An arginine sits beside an aspartate on a helical surface crowded with charges of both signs. That surface belongs to our target, a co-chaperone DjlA N-terminal domain-containing protein from Alphaproteobacteria.

Here is its sequence: MFAALKTKLTSGAKRMQGKTDMLEAVCAASALVAAADGRIEDSEIEAMAKAVSANEILNTAFSAREIEGSITRMIDRANGGRVGQMGLYREIEEVAADPDAELVLMAALDIAEADGTIDDKETAVLDKVATKLGLKLSSYT

We began with this nanobody: QVQLQESGGGLVQAGGSLRLSCAVSGITVSTNDMYWYRQAPGKQRELVAIITKKGDPDYADSAKGRFTISRDNTKNTVYLQMDNLKPEDTAVYYCNAHRGTTKYWGQGTQVTVSS

The predicted pose of the binder on its target:
Amino acid sequence: MFAALKTKLTSGAKRMQGKTDMLEAVCAASALVAAADGRIEDSEIEAMAKAVSANEILNTAFSAREIEGSITRMIDRANGGRVGQMGLYREIEEVAADPDAELVLMAALDIAEADGTIDDKETAVLDKVATKLGLKLSSYT
Amino acid sequence: QVQLQESGGGLVQAGGSLRLSCAVSGITVSTNDMYWYRQAPGKQRELVAIITKKGDPDYADSAKGRFTISRDNTKNTVYLQMDNLKPEDTAVYYCNAHRGTTKYWGQGTQVTVSS
């Protein structure tokens, strides 16, 4: 993440305080990315929850308990097949009108990059997330 | 400590209706996502409906337009109203909730739809 983007993310993160819909959208996006290759296994959930809770964008605006609660619920929905995943995309789309909606995509990218190289399946999911937010993934990669 | 108990299943003719109930203790239905699943003989358990903690419902395509998930926060109970039932709806229906990474299931209630 370039320094200018990181500064934009930090100042935007303060505006997210109290916006639980934005927290849930980031967690929905992250769960969908993690499920890109298939079901998220029970052995992966705790590590994923810790990784999401360590994200600077999220932990500036929300407590670790709020973040962990949100991501664990979204993982369960991501593992709920088509109906669970379509509901997560709807959660993401519902925040597209927020002037800070790009922070959802940026946080999801930051979380995905912290786990290592983003593969083709994860990229396809992030592209769909960006589209639901009215954004182009290529503008952020 | 967390208990989910389904009721309201039974035998019904095609085109009929049933209302399933899930009585919940140990988890507050108004602050958690609540789920209905079903499992037909020889098939994998599938998600039928969700009511999010915000109260927003969502449905599998097979249920959309015929089933309605709802909750009563004062009774800490989740419902599944099933209308225009079809033989393919025959299954054991399960209520489900989560606390952190732990999943809780009810015992299930049998729904049998005769043609």

All structures and binding effects here were computed, and none has been tested experimentally. Each variant was compared with the template, the best design up to that point. Mutations always refer to the binder.

## G100L in CDR3

Incorporating G100L reduced predicted affinity. Neither glycine nor the bulkier leucine yielded a reliable complex, so contacts could not tell us why.

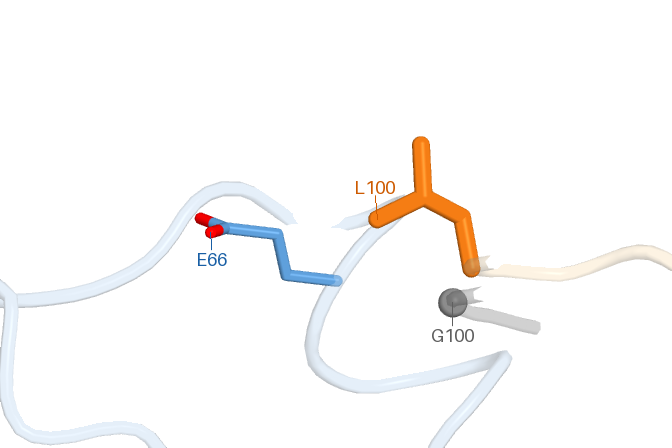
G100L near target Glu66, with the old binder laid onto the new pose, the old side chain gray, the new one orange and target residues blue. These views use one predicted model apiece and draw its polar contacts as dashes; the discussion ignores those that don't recur across predictions.

## K53R in CDR2

With K53R included, the binder was predicted to far outbind the template. A credible complex emerged, with Arg53 forming a salt bridge to target Glu24. Arginine's broad guanidinium group probably suited that carboxylate better than lysine's amine. This became our template.

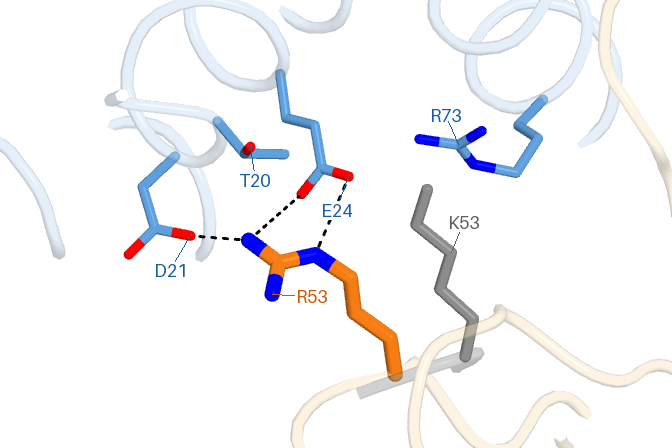
K53R with target Thr20, Asp21, Glu24 and Arg73.

## T52K in CDR2

With T52K, the target was expected to be held far more weakly. Thr52 had only grazed target Arg77 and Arg90, and lysine left the binder without a dependable placement. Perhaps a long, positive side chain fitted poorly between those arginines.

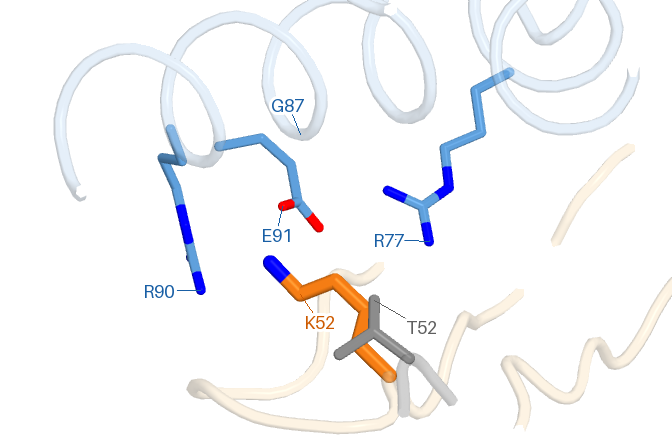
T52K with target Arg77, Gly87, Arg90 and Glu91.

## D56R in CDR2

When D56R was introduced, we saw tighter predicted binding. Asp56 had faced a like charge, target Glu94. Arginine formed salt bridges to both Glu91 and Glu94 and rested against target Arg90, apparently outweighing repulsion from that residue and Arg77. Binder Ala60 and Lys103 also settled against target Val83 and Asp76, respectively. We carried D56R forward.

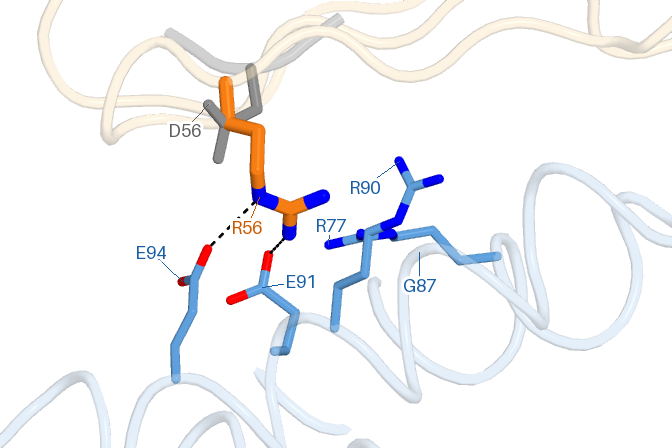
D56R among target Arg77, Arg90, Glu91 and Glu94.

## R53Y in CDR2

The R53Y variant was one to drop, with far worse predicted binding. Arg53 had by now been touching target Thr20 and pairing with Asp21 and Glu24. Tyrosine lay against Glu24 and hydrogen-bonded to it, but offered this acidic patch no charge. Binder Lys54 also lost its salt bridge to Asp21.

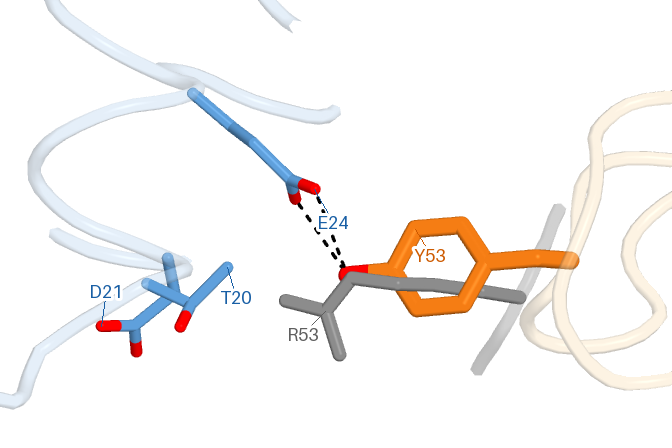
R53Y with target Thr20, Asp21 and Glu24.

## I50D in CDR2

The modelled complex bearing I50D was likely far looser than the template's. Ile50 had leaned against target Arg77. Aspartate offered the opposite charge, yet no trustworthy arrangement emerged, suggesting that nonpolar contact mattered more here.

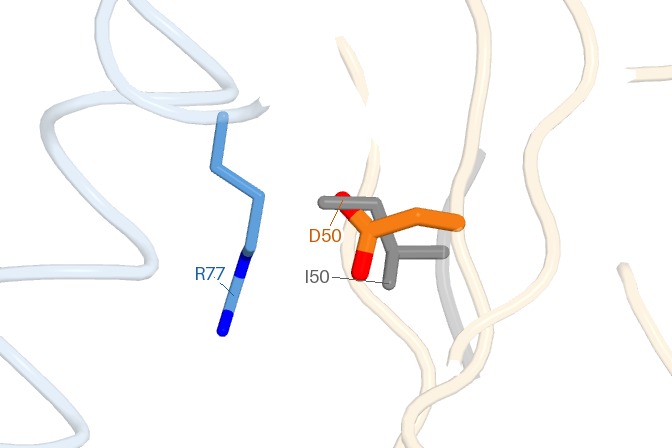
I50D beside target Arg77.

## R53K in CDR2

Incorporating R53K lowered predicted affinity. Lysine kept the salt bridge to target Glu24 but lost arginine's contacts with Asp21 and Thr20. Positive charge alone seemed insufficient to span the patch.

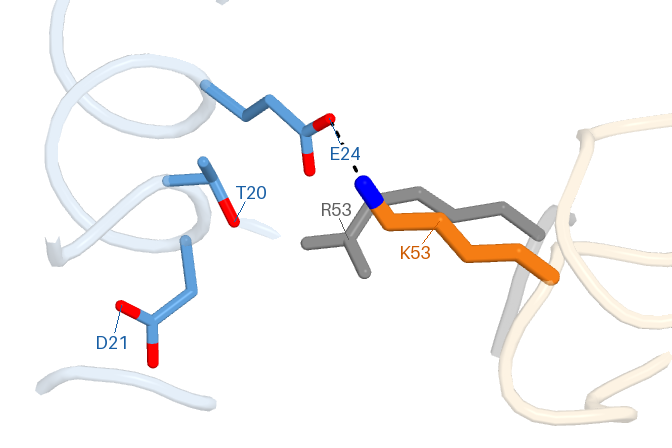
R53K with target Thr20, Asp21 and Glu24.

## Y59M in CDR2

With Y59M included, the binder was predicted to outbind the template. Tyrosine and methionine both merely brushed target Val83, so the contacts left the gain unexplained. Met59 joined the template.

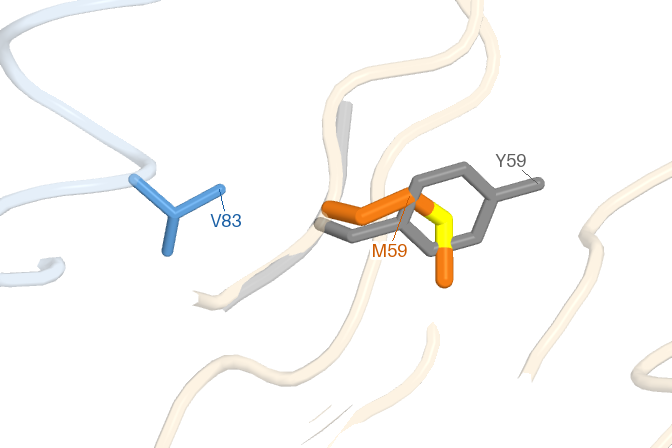
Y59M beside target Val83.

## H98F in CDR3

With H98F, the target was expected to be held more tightly. Both rings lay against target Thr72, Arg73 and Asp76. Histidine's hydrogen bond to Asp76 disappeared, but binder Tyr37 supplied one, and the backbone of binder Pro57 gained another to target Arg90. A more hydrophobic ring may have suited this spot while Tyr37 met the polar need. We kept H98F.

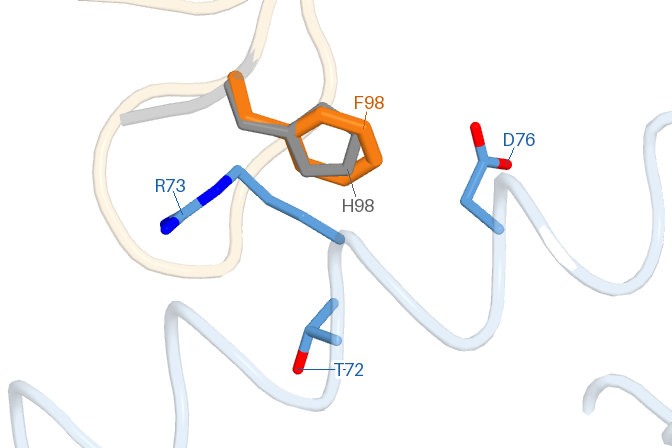
H98F with target Thr72, Arg73 and Asp76.

## I50K in CDR2

When I50K was introduced, we saw far looser predicted binding. Isoleucine's contact with target Arg77 gave way to a complex that could not be modelled reliably. Lost nonpolar packing was a plausible cause, perhaps compounded by charge repulsion.

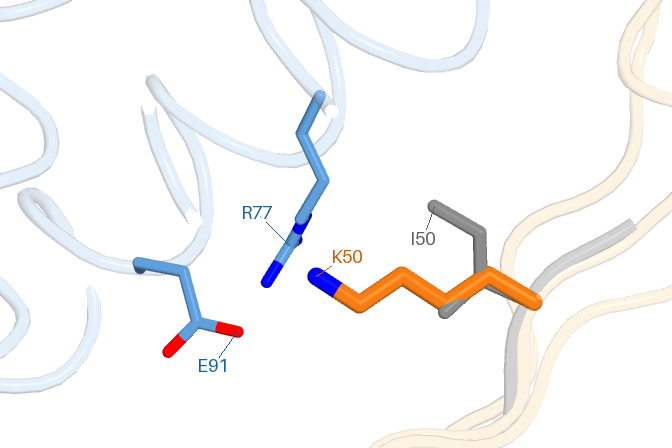
I50K laid onto the earlier design's pose, near target Arg77 and Glu91.

## T52V in CDR2

The T52V variant brought no predicted gain or loss. Valine, like threonine, skimmed target Arg77 and Glu91, although binder Arg53 lost its packing against target Glu24. Small size seemed to matter more than the hydroxyl. Thr52 stayed.

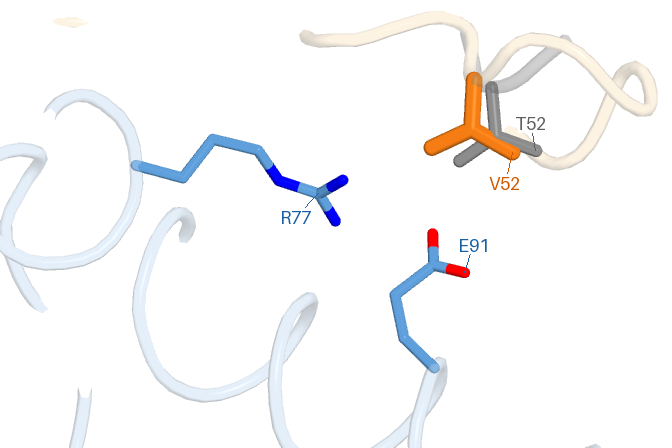
T52V with target Arg77 and Glu91.

## Y35H in CDR1

The modelled complex bearing Y35H was likely about as tight as the template's. Tyr35 had rested on target Arg77, whereas histidine found no lasting contact, and binder Asp58 lost its salt bridge to that arginine. Why these losses cost so little was unclear. We retained tyrosine.

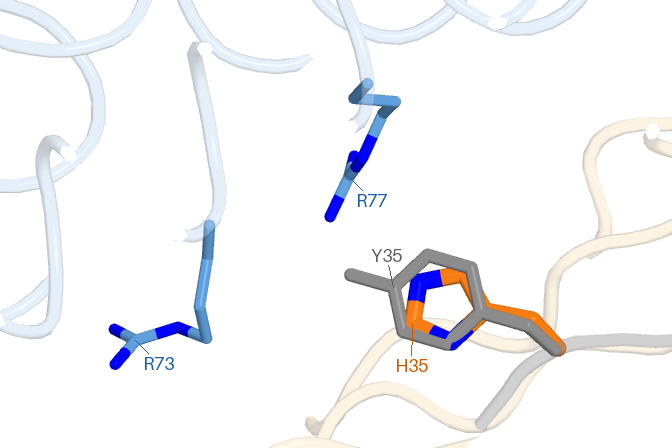
Y35H with target Arg73 and Arg77.

## G100D in CDR3

Incorporating G100D left predicted affinity essentially unchanged. Glycine had scarcely reached target Gly69, while aspartate met target Arg65 and formed a salt bridge. The cost of shedding water may have cancelled the benefit. Gly100 remained.

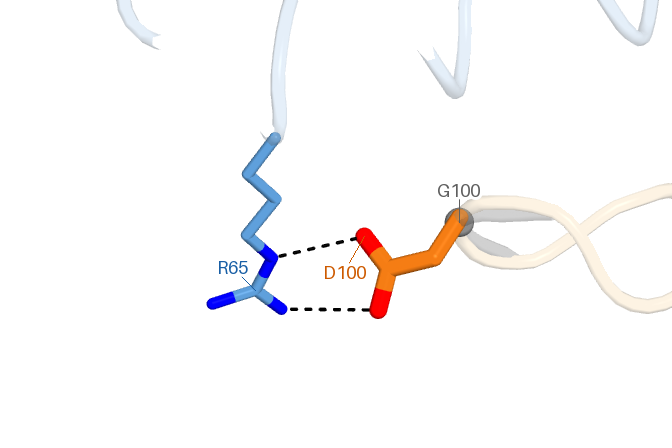
G100D beside target Arg65.

## M59I in CDR2

With M59I included, predicted binding tracked the template closely. Both nonpolar side chains made only glancing contact with target Val83, and we stayed with methionine.

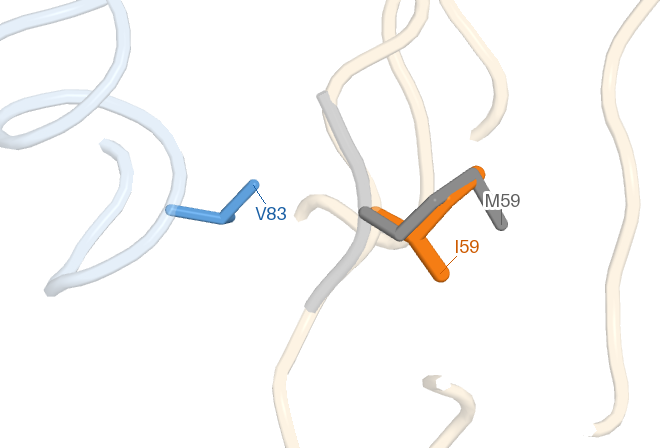
M59I beside target Val83.

## Y35L in CDR1

With Y35L, the target was expected to be held about equally tightly. Leucine gave up tyrosine's packing against target Arg77 and just brushed Asp76. The ring again looked dispensable, though the template kept it.

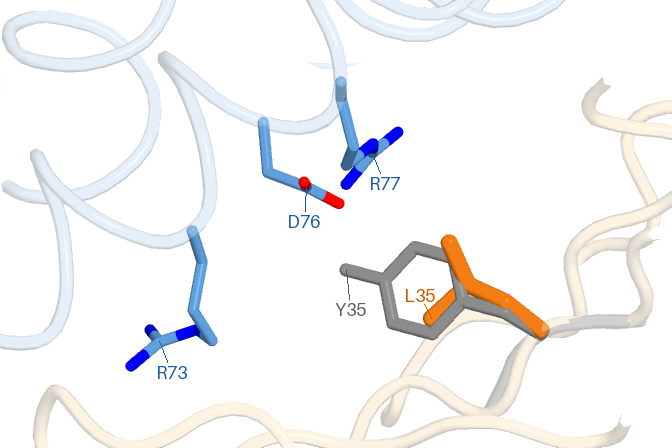
Y35L with target Arg73, Asp76 and Arg77.

## I50Q in CDR2

When I50Q was introduced, we saw far weaker predicted binding. Glutamine replaced packing against target Arg77 with a hydrogen bond. Meanwhile, binder Leu47 lost its packing against target Gly80, and binder Arg56 its hydrogen bond to the backbone of target Gly87. Acidic, basic and neutral polar replacements had all fared badly, pointing to a need for hydrophobic contact.

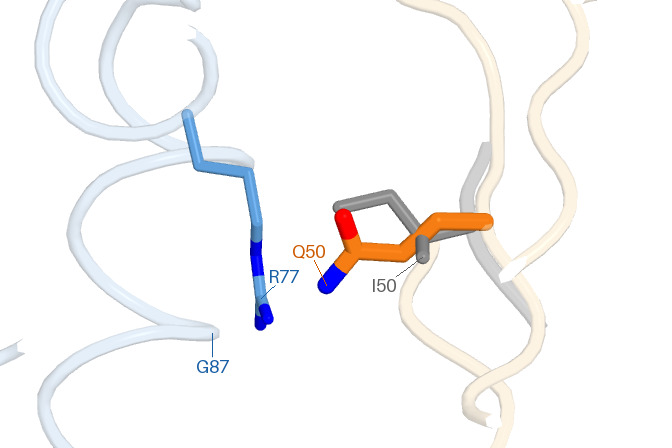
I50Q with target Arg77 and Gly87.

## R53N in CDR2

The R53N variant was dropped for weaker predicted binding. Short, neutral asparagine hydrogen-bonded to target Glu24, replacing arginine's salt bridges to Asp21 and Glu24. Binder Lys54 gained a bridge to target Glu91, apparently too little to compensate.

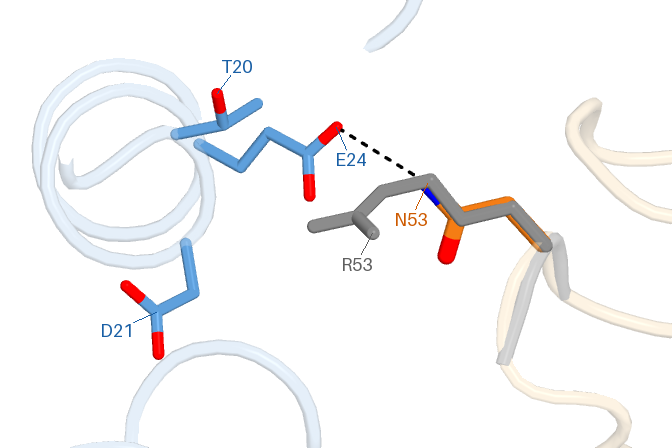
R53N with target Thr20, Asp21 and Glu24.

## T52F in CDR2

The modelled complex bearing T52F was likely far looser than the template's. Where threonine had hardly touched the target, phenylalanine pressed against its Arg77 and Gly87. Binder Ile50 and Tyr35 both lost their packing against Arg77, although Tyr35 gained a hydrogen bond to it. The bulky ring probably displaced better contacts.

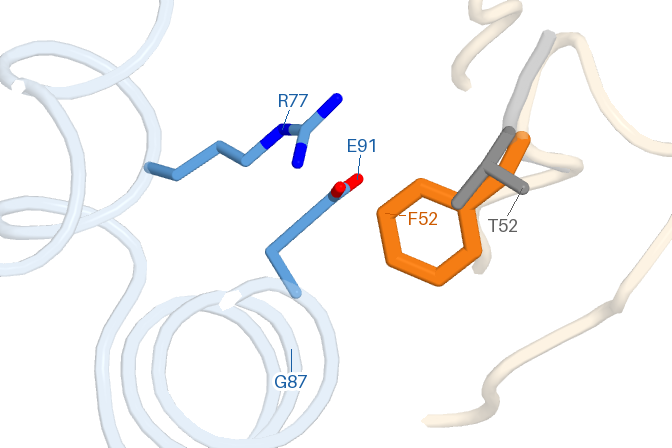
T52F with target Arg77, Gly87 and Glu91.

## What the predictions favored

The best design combined K53R, D56R, Y59M and H98F. It had a confidently modelled interface and was predicted to bind far better than the starting nanobody.

Here is its sequence: QVQLQESGGGLVQAGGSLRLSCAVSGITVSTNDMYWYRQAPGKQRELVAIITRKGRPDMADSAKGRFTISRDNTKNTVYLQMDNLKPEDTAVYYCNAFRGTTKYWGQGTQVTVSS

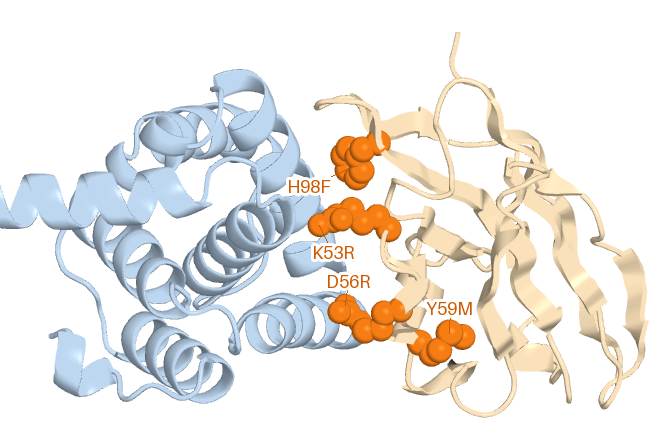
The whole final complex, with the target pale blue, the binder pale orange and side chains differing from the start as orange spheres.

So what did this target want? The predictions favored binder arginines facing its acidic patches: Arg53 against target Asp21 and Glu24, and Arg56 against target Glu91 and Glu94. They favored nonpolar Ile50 against target Arg77, whose charge was met by binder Asp33 and Asp58, neither of which was varied. In CDR3, they preferred phenylalanine to histidine at position 98, lying across target Thr72, Arg73 and Asp76.

Binder position 59 did about equally well with methionine or isoleucine, position 35 tolerated both replacements, and an extra salt bridge from position 100 bought nothing. The predictions argued against leucine at 100, polar or charged residues at 50, and giving up arginine at 53, even for lysine. At 52, they favored a small side chain, threonine or valine, over a long or bulky one.